Changing a nanobody against a bacterial Mut7-C protein

A tyrosine on one strand of the target lay where two loops of a nanobody, CDR2 and CDR3, met. The target was a bacterial ubiquitin Mut7-C domain-containing protein, or possibly one domain of it. All structures, and whether each change raised or lowered binding, were predicted by computation and not checked by measurement.

Target sequence: MALRLMLAATLRRYIPGYNGETGYEVSVEQASTVRDLCRQLRVPEKEVKLIMIDGVAAGWDSILTGNERVALFPPIGGG

Starting nanobody: EVQLVESGGGLVKPGGSLRLSCAASGFTDSDRPMAWFRQAPGKEREFVSAILRKGMKLYADSVKGRFTISRDNAKNSLYLQMNSLRAEDTAVYYCAAAANPYYSPFTEEYYAYWGQGTLVTVSS

In silico complex, binder last:
Amino acid sequence: MALRLMLAATLRRYIPGYNGETGYEVSVEQASTVRDLCRQLRVPEKEVKLIMIDGVAAGWDSILTGNERVALFPPIGGG
Amino acid sequence: EVQLVESGGGLVKPGGSLRLSCAASGFTDSDRPMAWFRQAPGKEREFVSAILRKGMKLYADSVKGRFTISRDNAKNSLYLQMNSLRAEDTAVYYCAAAANPYYSPFTEEYYAYWGQGTLVTVSS
Repeated sequence: MALRLMLAATLRRYIPGYNGETGYEVSVEQASTVRDLCRQLRVPEKEVKLIMIDGVAAGWDSILTGNERVALFPPIGGG
Repeated sequence: EVQLVESGGGLVKPGGSLRLSCAASGFTDSDRPMAWFRQAPGKEREFVSAILRKGMKLYADSVKGRFTISRDNAKNSLYLQMNSLRAEDTAVYYCAAAANPYYSPFTEEYYAYWGQGTLVTVSS
């Protein structure tokens, strides 16, 4: 089906038209990693602190098959 | 030399369909990101859809569910199937191909090669 990309806080600025309620739908035809997804969409790796896939903590090299809910969170600032 | 030539534009009634084609030549990278942009009269050119490496597809929110991007690497052609057309879809549609990885694929700056455009008019 389609991968749903959920972006927290400032990361939303990298996806024009990002919908805060539903996120952004991405069609993924071939196996990719979270790293490849971010690189292609130009979401900087250094601005992503936490990766969640279907509610479970994941890594940059986690494999995406195209049906997942991927959530990305930036560093929490201040203190 | 790199060339992109669009075709398939025309006049269609609301609710109708059109399929745009873009013939690409001069590229050696068959997985090169390509996109469709459009420019309505009096407006800035806007992103419509892109196909990125490994077949990853992106759509503007305004066309999602109605437009489908596809590519035929054997024919070096990019396609845009446009269904359920609306008056607001009236624009010159441009095919574009990537050359600059510093920019977002949603922006014009990502694309260095552009066709001359094909006009789509959606009118009663």

Residues are numbered sequentially along each chain, without an antibody scheme. Every change was made in the binder, and each variant was built on and compared with the reference, meaning the best design so far.

The first variant combined K57V and Y59W in CDR2 with F106D in CDR3. K57 had paired backbones with target S27 and formed a salt bridge with E29, Y59 had made a backbone hydrogen bond to target Y24, and F106 had rested on target I15, P16 and Y24. This variant was predicted to bind far less strongly. It could not be placed reliably on the target, so the cause was unclear, though valine could not have kept the salt bridge.

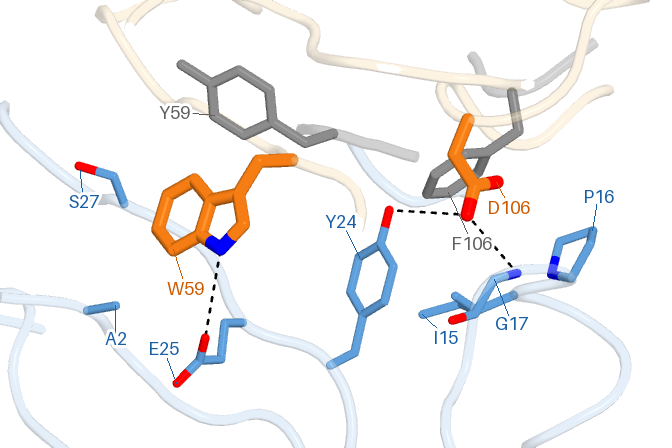
F106D and Y59W near target I15, P16 and Y24, with old side chains gray, new ones orange and target residues blue. Dashes in these pictures mark polar contacts in a single prediction; the text counts only contacts that most of the models share.

Next came G55Y in CDR2 with P101Q and S104W in CDR3. G55 had grazed target S27 and E29, P101 had made a backbone hydrogen bond to target R42, and S104 had brushed target Y14, L41 and R42. For these changes, predicted binding was much lower. No dependable structure emerged, but the larger side chains may have crowded the interface.

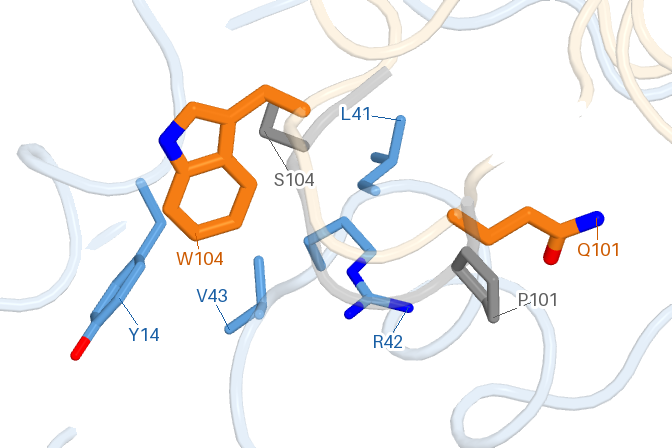
S104W and P101Q beside target Y14, L41 and R42.

Y103W and F106W enlarged two CDR3 rings. Y103 had only skimmed target R42, whereas F106 had lain against target I15, P16 and Y24. Per the model, binding moved downward relative to the reference. The new contacts were uncertain, and tryptophan may have fitted poorly at either position.

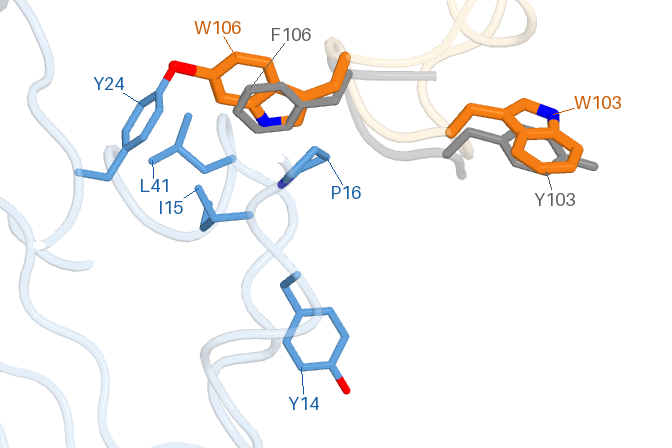
F106W and Y103W with target I15, P16 and Y24.

Y59F removed a hydroxyl from the residue whose backbone bonded to target Y24, while S104R lengthened a side chain lightly touching target Y14, L41 and R42. The variant was expected to bind less strongly. Its placement was unreliable, leaving repulsion between the new arginine and target R42 as only a possibility.

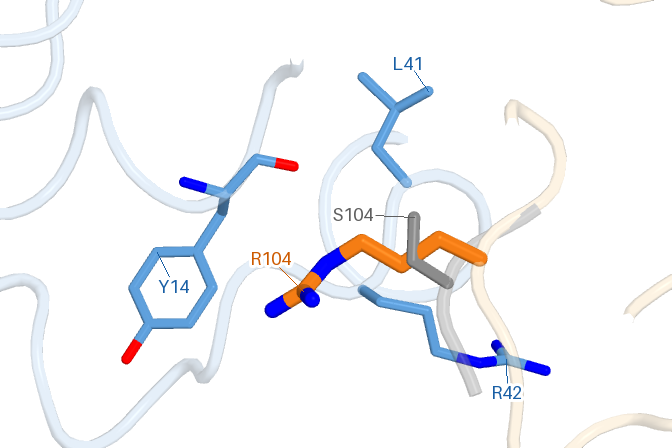
S104R near target Y14, L41 and R42.

G55R, N100E and Y102D introduced charges into both loops. G55 had grazed target S27 and E29, N100 had lacked a steady contact, and Y102 had brushed target R42. For this set, predicted binding was higher, and it became the reference. R55 formed a salt bridge with target E29, E100 made a backbone hydrogen bond to target R42, and D102 stayed marginal. Binder M56 also reached target V28. Complementary charges plausibly helped, although no change was tested alone.

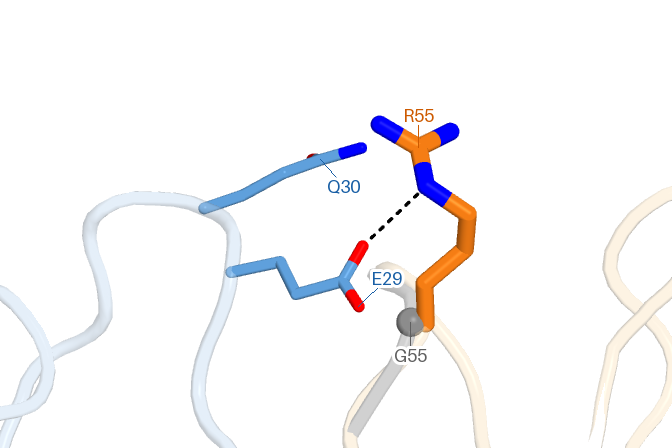
G55R beside target E29 and Q30.

R55L, P101R and S104H replaced the arginine paired with target E29, the proline bonded to target R42, and a serine at the fringe of the interface. Per the model, binding moved sharply downward from the reference. There was no trustworthy complex to inspect, but leucine could not form a salt bridge, and R101 may have been repelled by target R42.

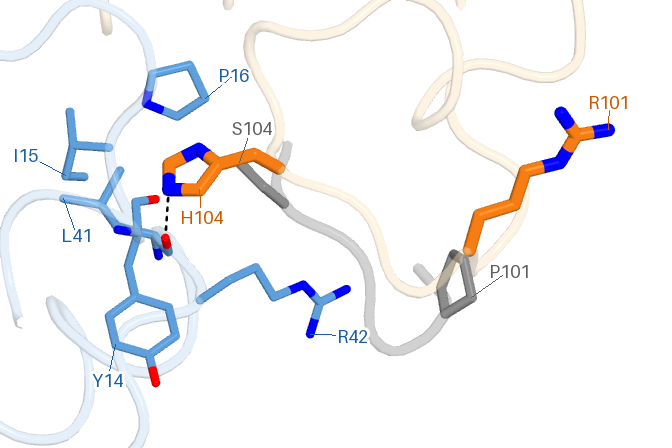
S104H and P101R with target Y14, P16 and R42.

Y103R and F106E exchanged CDR3 rings for charges. Y103 had skimmed target R42, and F106 had covered target I15, P16 and Y24. The variant was predicted to bind more strongly, and both changes were carried forward. E106 still lay against target P16 and Y24, and added hydrogen bonds to Y24 and the G17 backbone. R103 remained peripheral. Elsewhere, binder K54 and M56 reached target D36, while binder Y59 lost its bond to target Y24. Glutamate seemed to suit this patch because its carbon stem could pack while its carboxylate accepted hydrogen bonds.

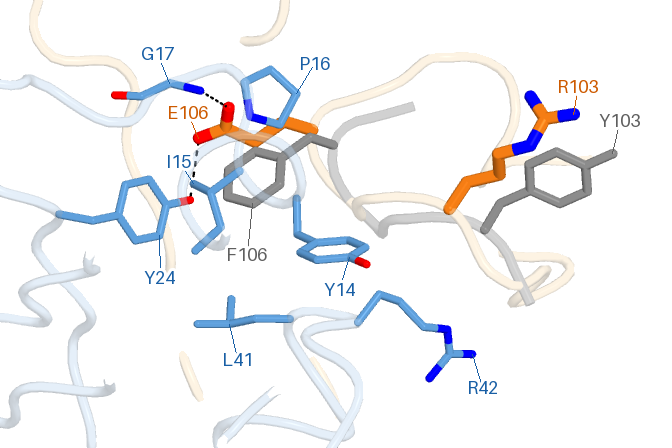
F106E and Y103R among target P16, G17, Y24 and R42.

R55G, D102Y and E106F restored starting residues. In this reference, R55 had hydrogen-bonded to target Q30, D102 had brushed target R42, and E106 had engaged target P16, G17 and Y24. For these reversions, computed binding was much lower. F106 regained target I15 and binder Y59 again bonded to target Y24, but that apparently did not repay the hydrogen bonds lost at binder positions 55 and 106.

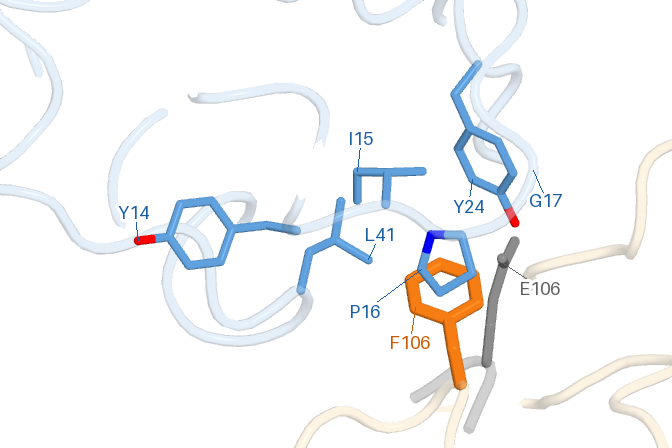
E106F with target I15, P16, G17 and Y24.

P101G and T107R altered CDR3, where the P101 backbone had bonded to target R42 and T107 had just reached target P16. Per the model, binding moved neither clearly up nor down, so the reference stayed. G101 kept the backbone bond, R107 settled against target P16, and binder E100 gained a salt bridge with target R42. These extra contacts brought no evident benefit.

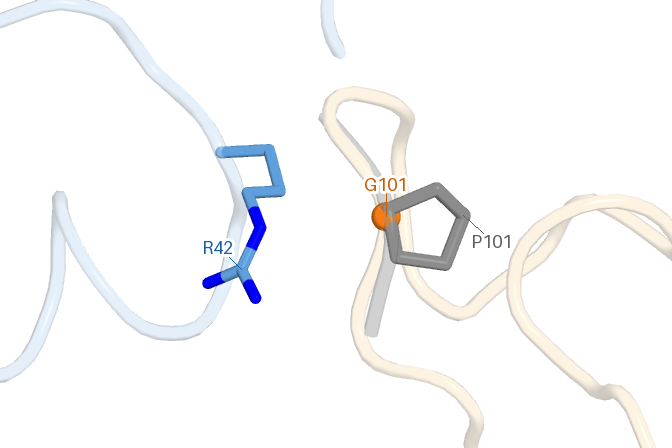
P101G beside target R42.

K54Y in CDR2 came with R103Q and Y110Q in CDR3. K54 had leaned on target Q30 and formed a salt bridge with D36, while the other two had grazed target R42. The variant was expected to bind far less strongly. No reliable arrangement was found, though losing the lysine's attraction to target D36 may have contributed.

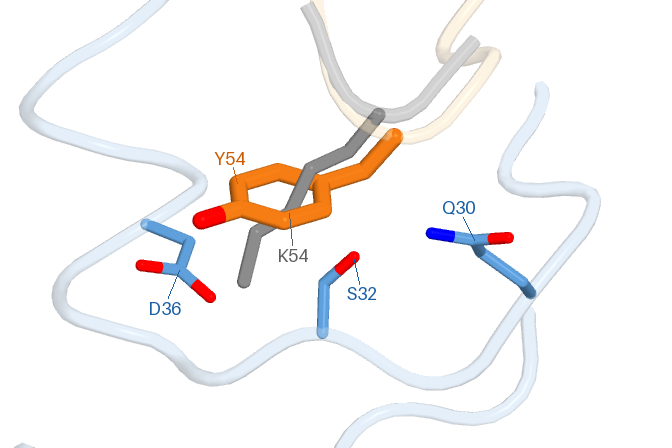
K54Y near target Q30, S32 and D36.

R53S, R103Q and P105N introduced neutral polar side chains. R53 had held target Q40 through packing and a backbone hydrogen bond, R103 had skimmed target R42, and P105 had rested on target L41. For this combination, predicted binding was much lower. Its contacts were unresolved, but removing the proline might have cost both loop shape and a nonpolar contact with the target helix.

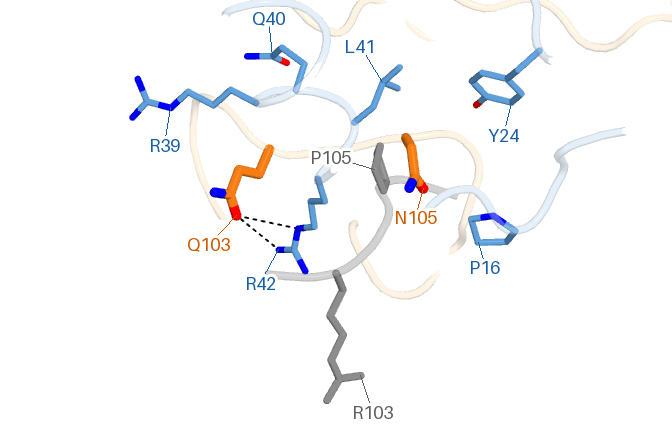
P105N and R103Q beside target Q40, L41 and R42.

P101G and T107R returned, now with A112G in CDR3. P101 had bonded to target R42, T107 had brushed target P16, and A112 had made no steady contact. Per the model, binding moved upward, and this variant became the reference. G101 retained its bond, R107 met target P16, and binder R55 and M56 packed against target Q30 and V28, respectively, while contacts with target D36 lapsed. Comparison with the earlier pair pointed to A112G as the difference in this setting. G112 had no steady contact either, so it may have acted through loop conformation.

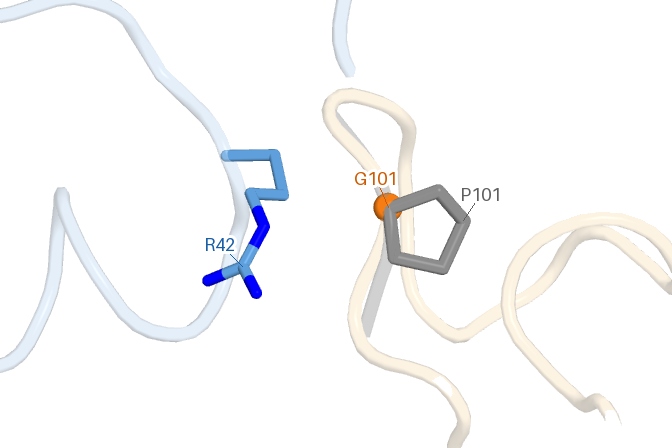
P101G with target R42.

D102Y, R103Y and E106F put aromatic rings back into CDR3. D102 and R103 had grazed target R42, and E106 had hydrogen-bonded to target G17 and Y24. The variant was predicted to bind far less strongly. Y103 gained a backbone bond to target R42 and F106 covered target I15, P16 and Y24, but binder S104 and R107 lost their packing against target P16. That loss and the missing glutamate bonds offered a likely explanation.

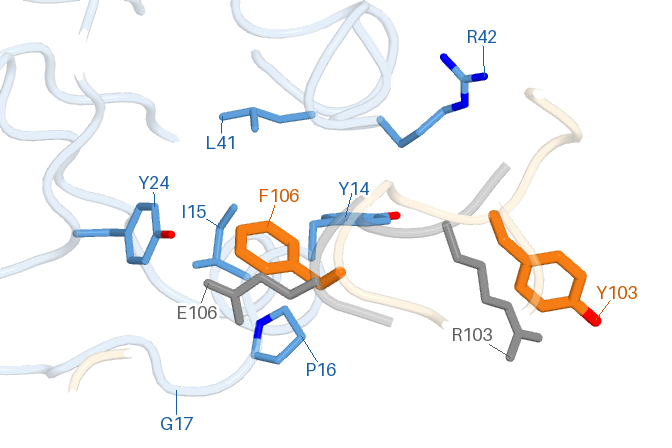
E106F and R103Y near target P16, G17, Y24 and R42.

R55G, M56L and E106F spanned both loops. R55 had paired with target E29, M56 had nestled among target V26, V28, L37 and Q40, and E106 had bonded to target G17 and Y24. For these changes, modelled binding was much lower. L56 kept the methionine's neighbours, whereas G55 and F106 gave up polar bonds, which seemed the likelier cause.

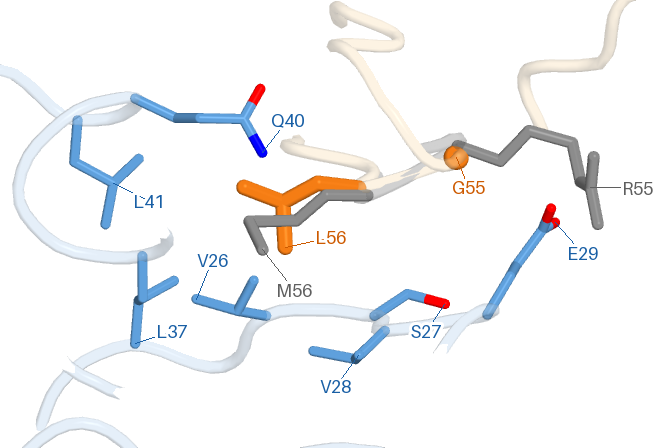
M56L and R55G among target V26, V28, E29 and L37.

L52Y, R53L and L58G all fell in CDR2. L52 and the R53 backbone had contacted target Q40, and L58 had lain against target Y24, V26 and L41. Per the model, binding moved steeply downward from the reference. The variant's position was uncertain, but glycine would have left bare the hydrophobic patch that L58 had covered.

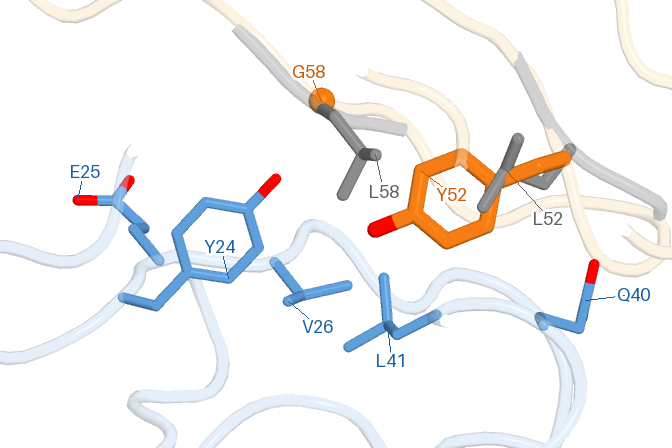
L58G and L52Y, laid onto the reference pose, with target Y24, V26, Q40 and L41.

R55G and E106F were then combined with G101R. R55 had contacted target E29 and Q30, E106 had engaged target P16, G17 and Y24, and G101 had bonded to target R42. The variant was expected to bind far less strongly. R101 preserved the backbone bond, but the salt bridge from binder position 55 and the hydrogen bonds from 106 disappeared, again suggesting that they mattered.

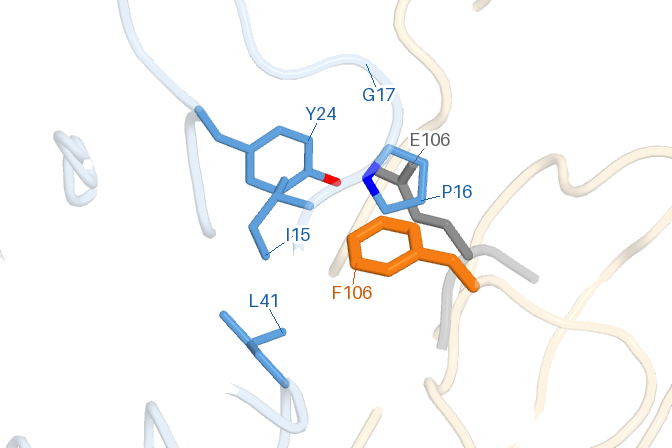
E106F beside target I15, P16, G17 and Y24.

K54R and M56L were conservative CDR2 changes. K54 had touched target Q30, and M56 had sat among target V26, V28, L37 and Q40. For this pair, predicted binding was lower. R54 gained a salt bridge with target D36, but L56 lost target V28 and L37. Leucine had kept those contacts in an earlier variant, so any poorer fit seemed to depend on its neighbours.

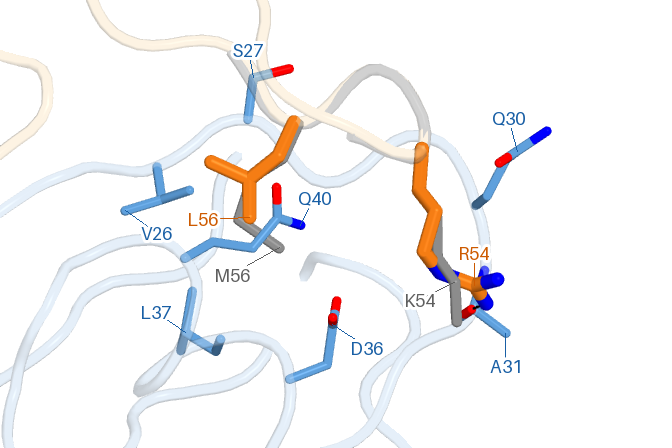
M56L and K54R with target V26, Q30, D36 and L37.

R55Q, G101N and S104D replaced residues that had, respectively, paired with target E29, bonded to target R42 and rested on target P16. Per the model, binding moved far downward from the reference. Without a dependable structure, the lost charge pair and an aspartate beside the nonpolar target P16 remained only possible causes.

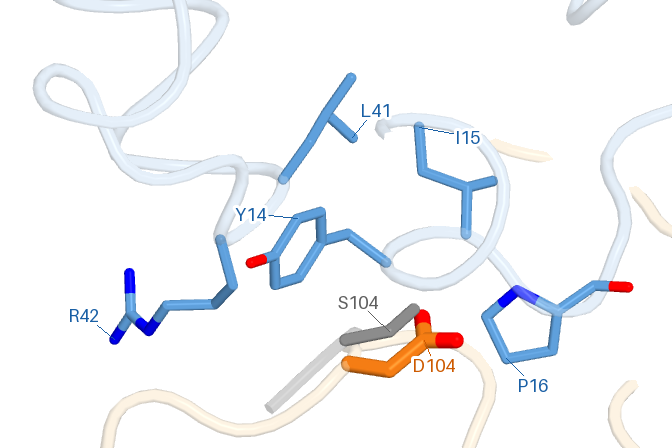
S104D, laid onto the reference pose, near target Y14, P16 and R42.

The best design overall carried G55R, N100E, P101G, Y102D, Y103R, F106E, T107R and A112G. It was predicted to bind far better than the starting nanobody, and its interface was modelled with confidence.

Final nanobody: EVQLVESGGGLVKPGGSLRLSCAASGFTDSDRPMAWFRQAPGKEREFVSAILRKRMKLYADSVKGRFTISRDNAKNSLYLQMNSLRAEDTAVYYCAAAAEGDRSPEREEYYGYWGQGTLVTVSS

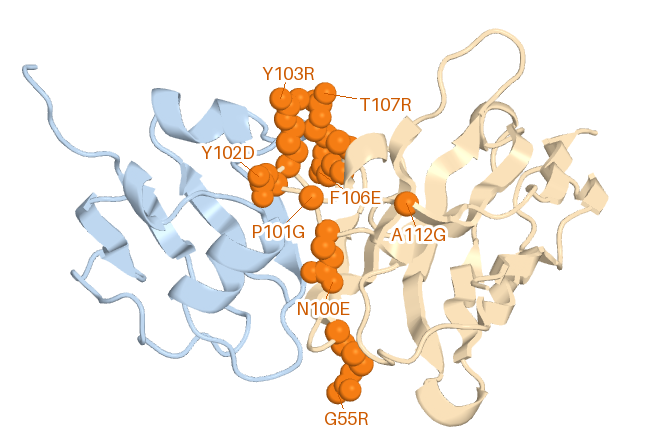
The whole final complex, with the target pale blue, the binder pale orange and side chains that differ from the start as orange spheres.

Against this target, the predictions favored a CDR2 with a hydrophobic centre and positive charges beside it. Binder M56 and L58 covered the surface formed by target Y24, V26, V28, L37 and L41, while binder R55 and K57 paired with target E29. Binder L52 packed against target Q40, and backbone bonds from binder R53 and K57 tied the loop to target Q40 and S27.

In CDR3, the predictions favored glutamate at 106 for hydrogen bonds to target G17 and Y24, proline at 105 against target L41, and a small serine at 104 with arginine at 107 against target P16. Binder position 101 held target R42 through its backbone, so glycine sufficed there, and glycine at 112 appeared to help indirectly.

The predictions disfavored variants that removed the arginine at binder position 55, restored phenylalanine at 106, put bulky or charged residues at 104, or replaced M56, L58 or P105. Those changes always came with others, so each warning applied most firmly to the combinations tried.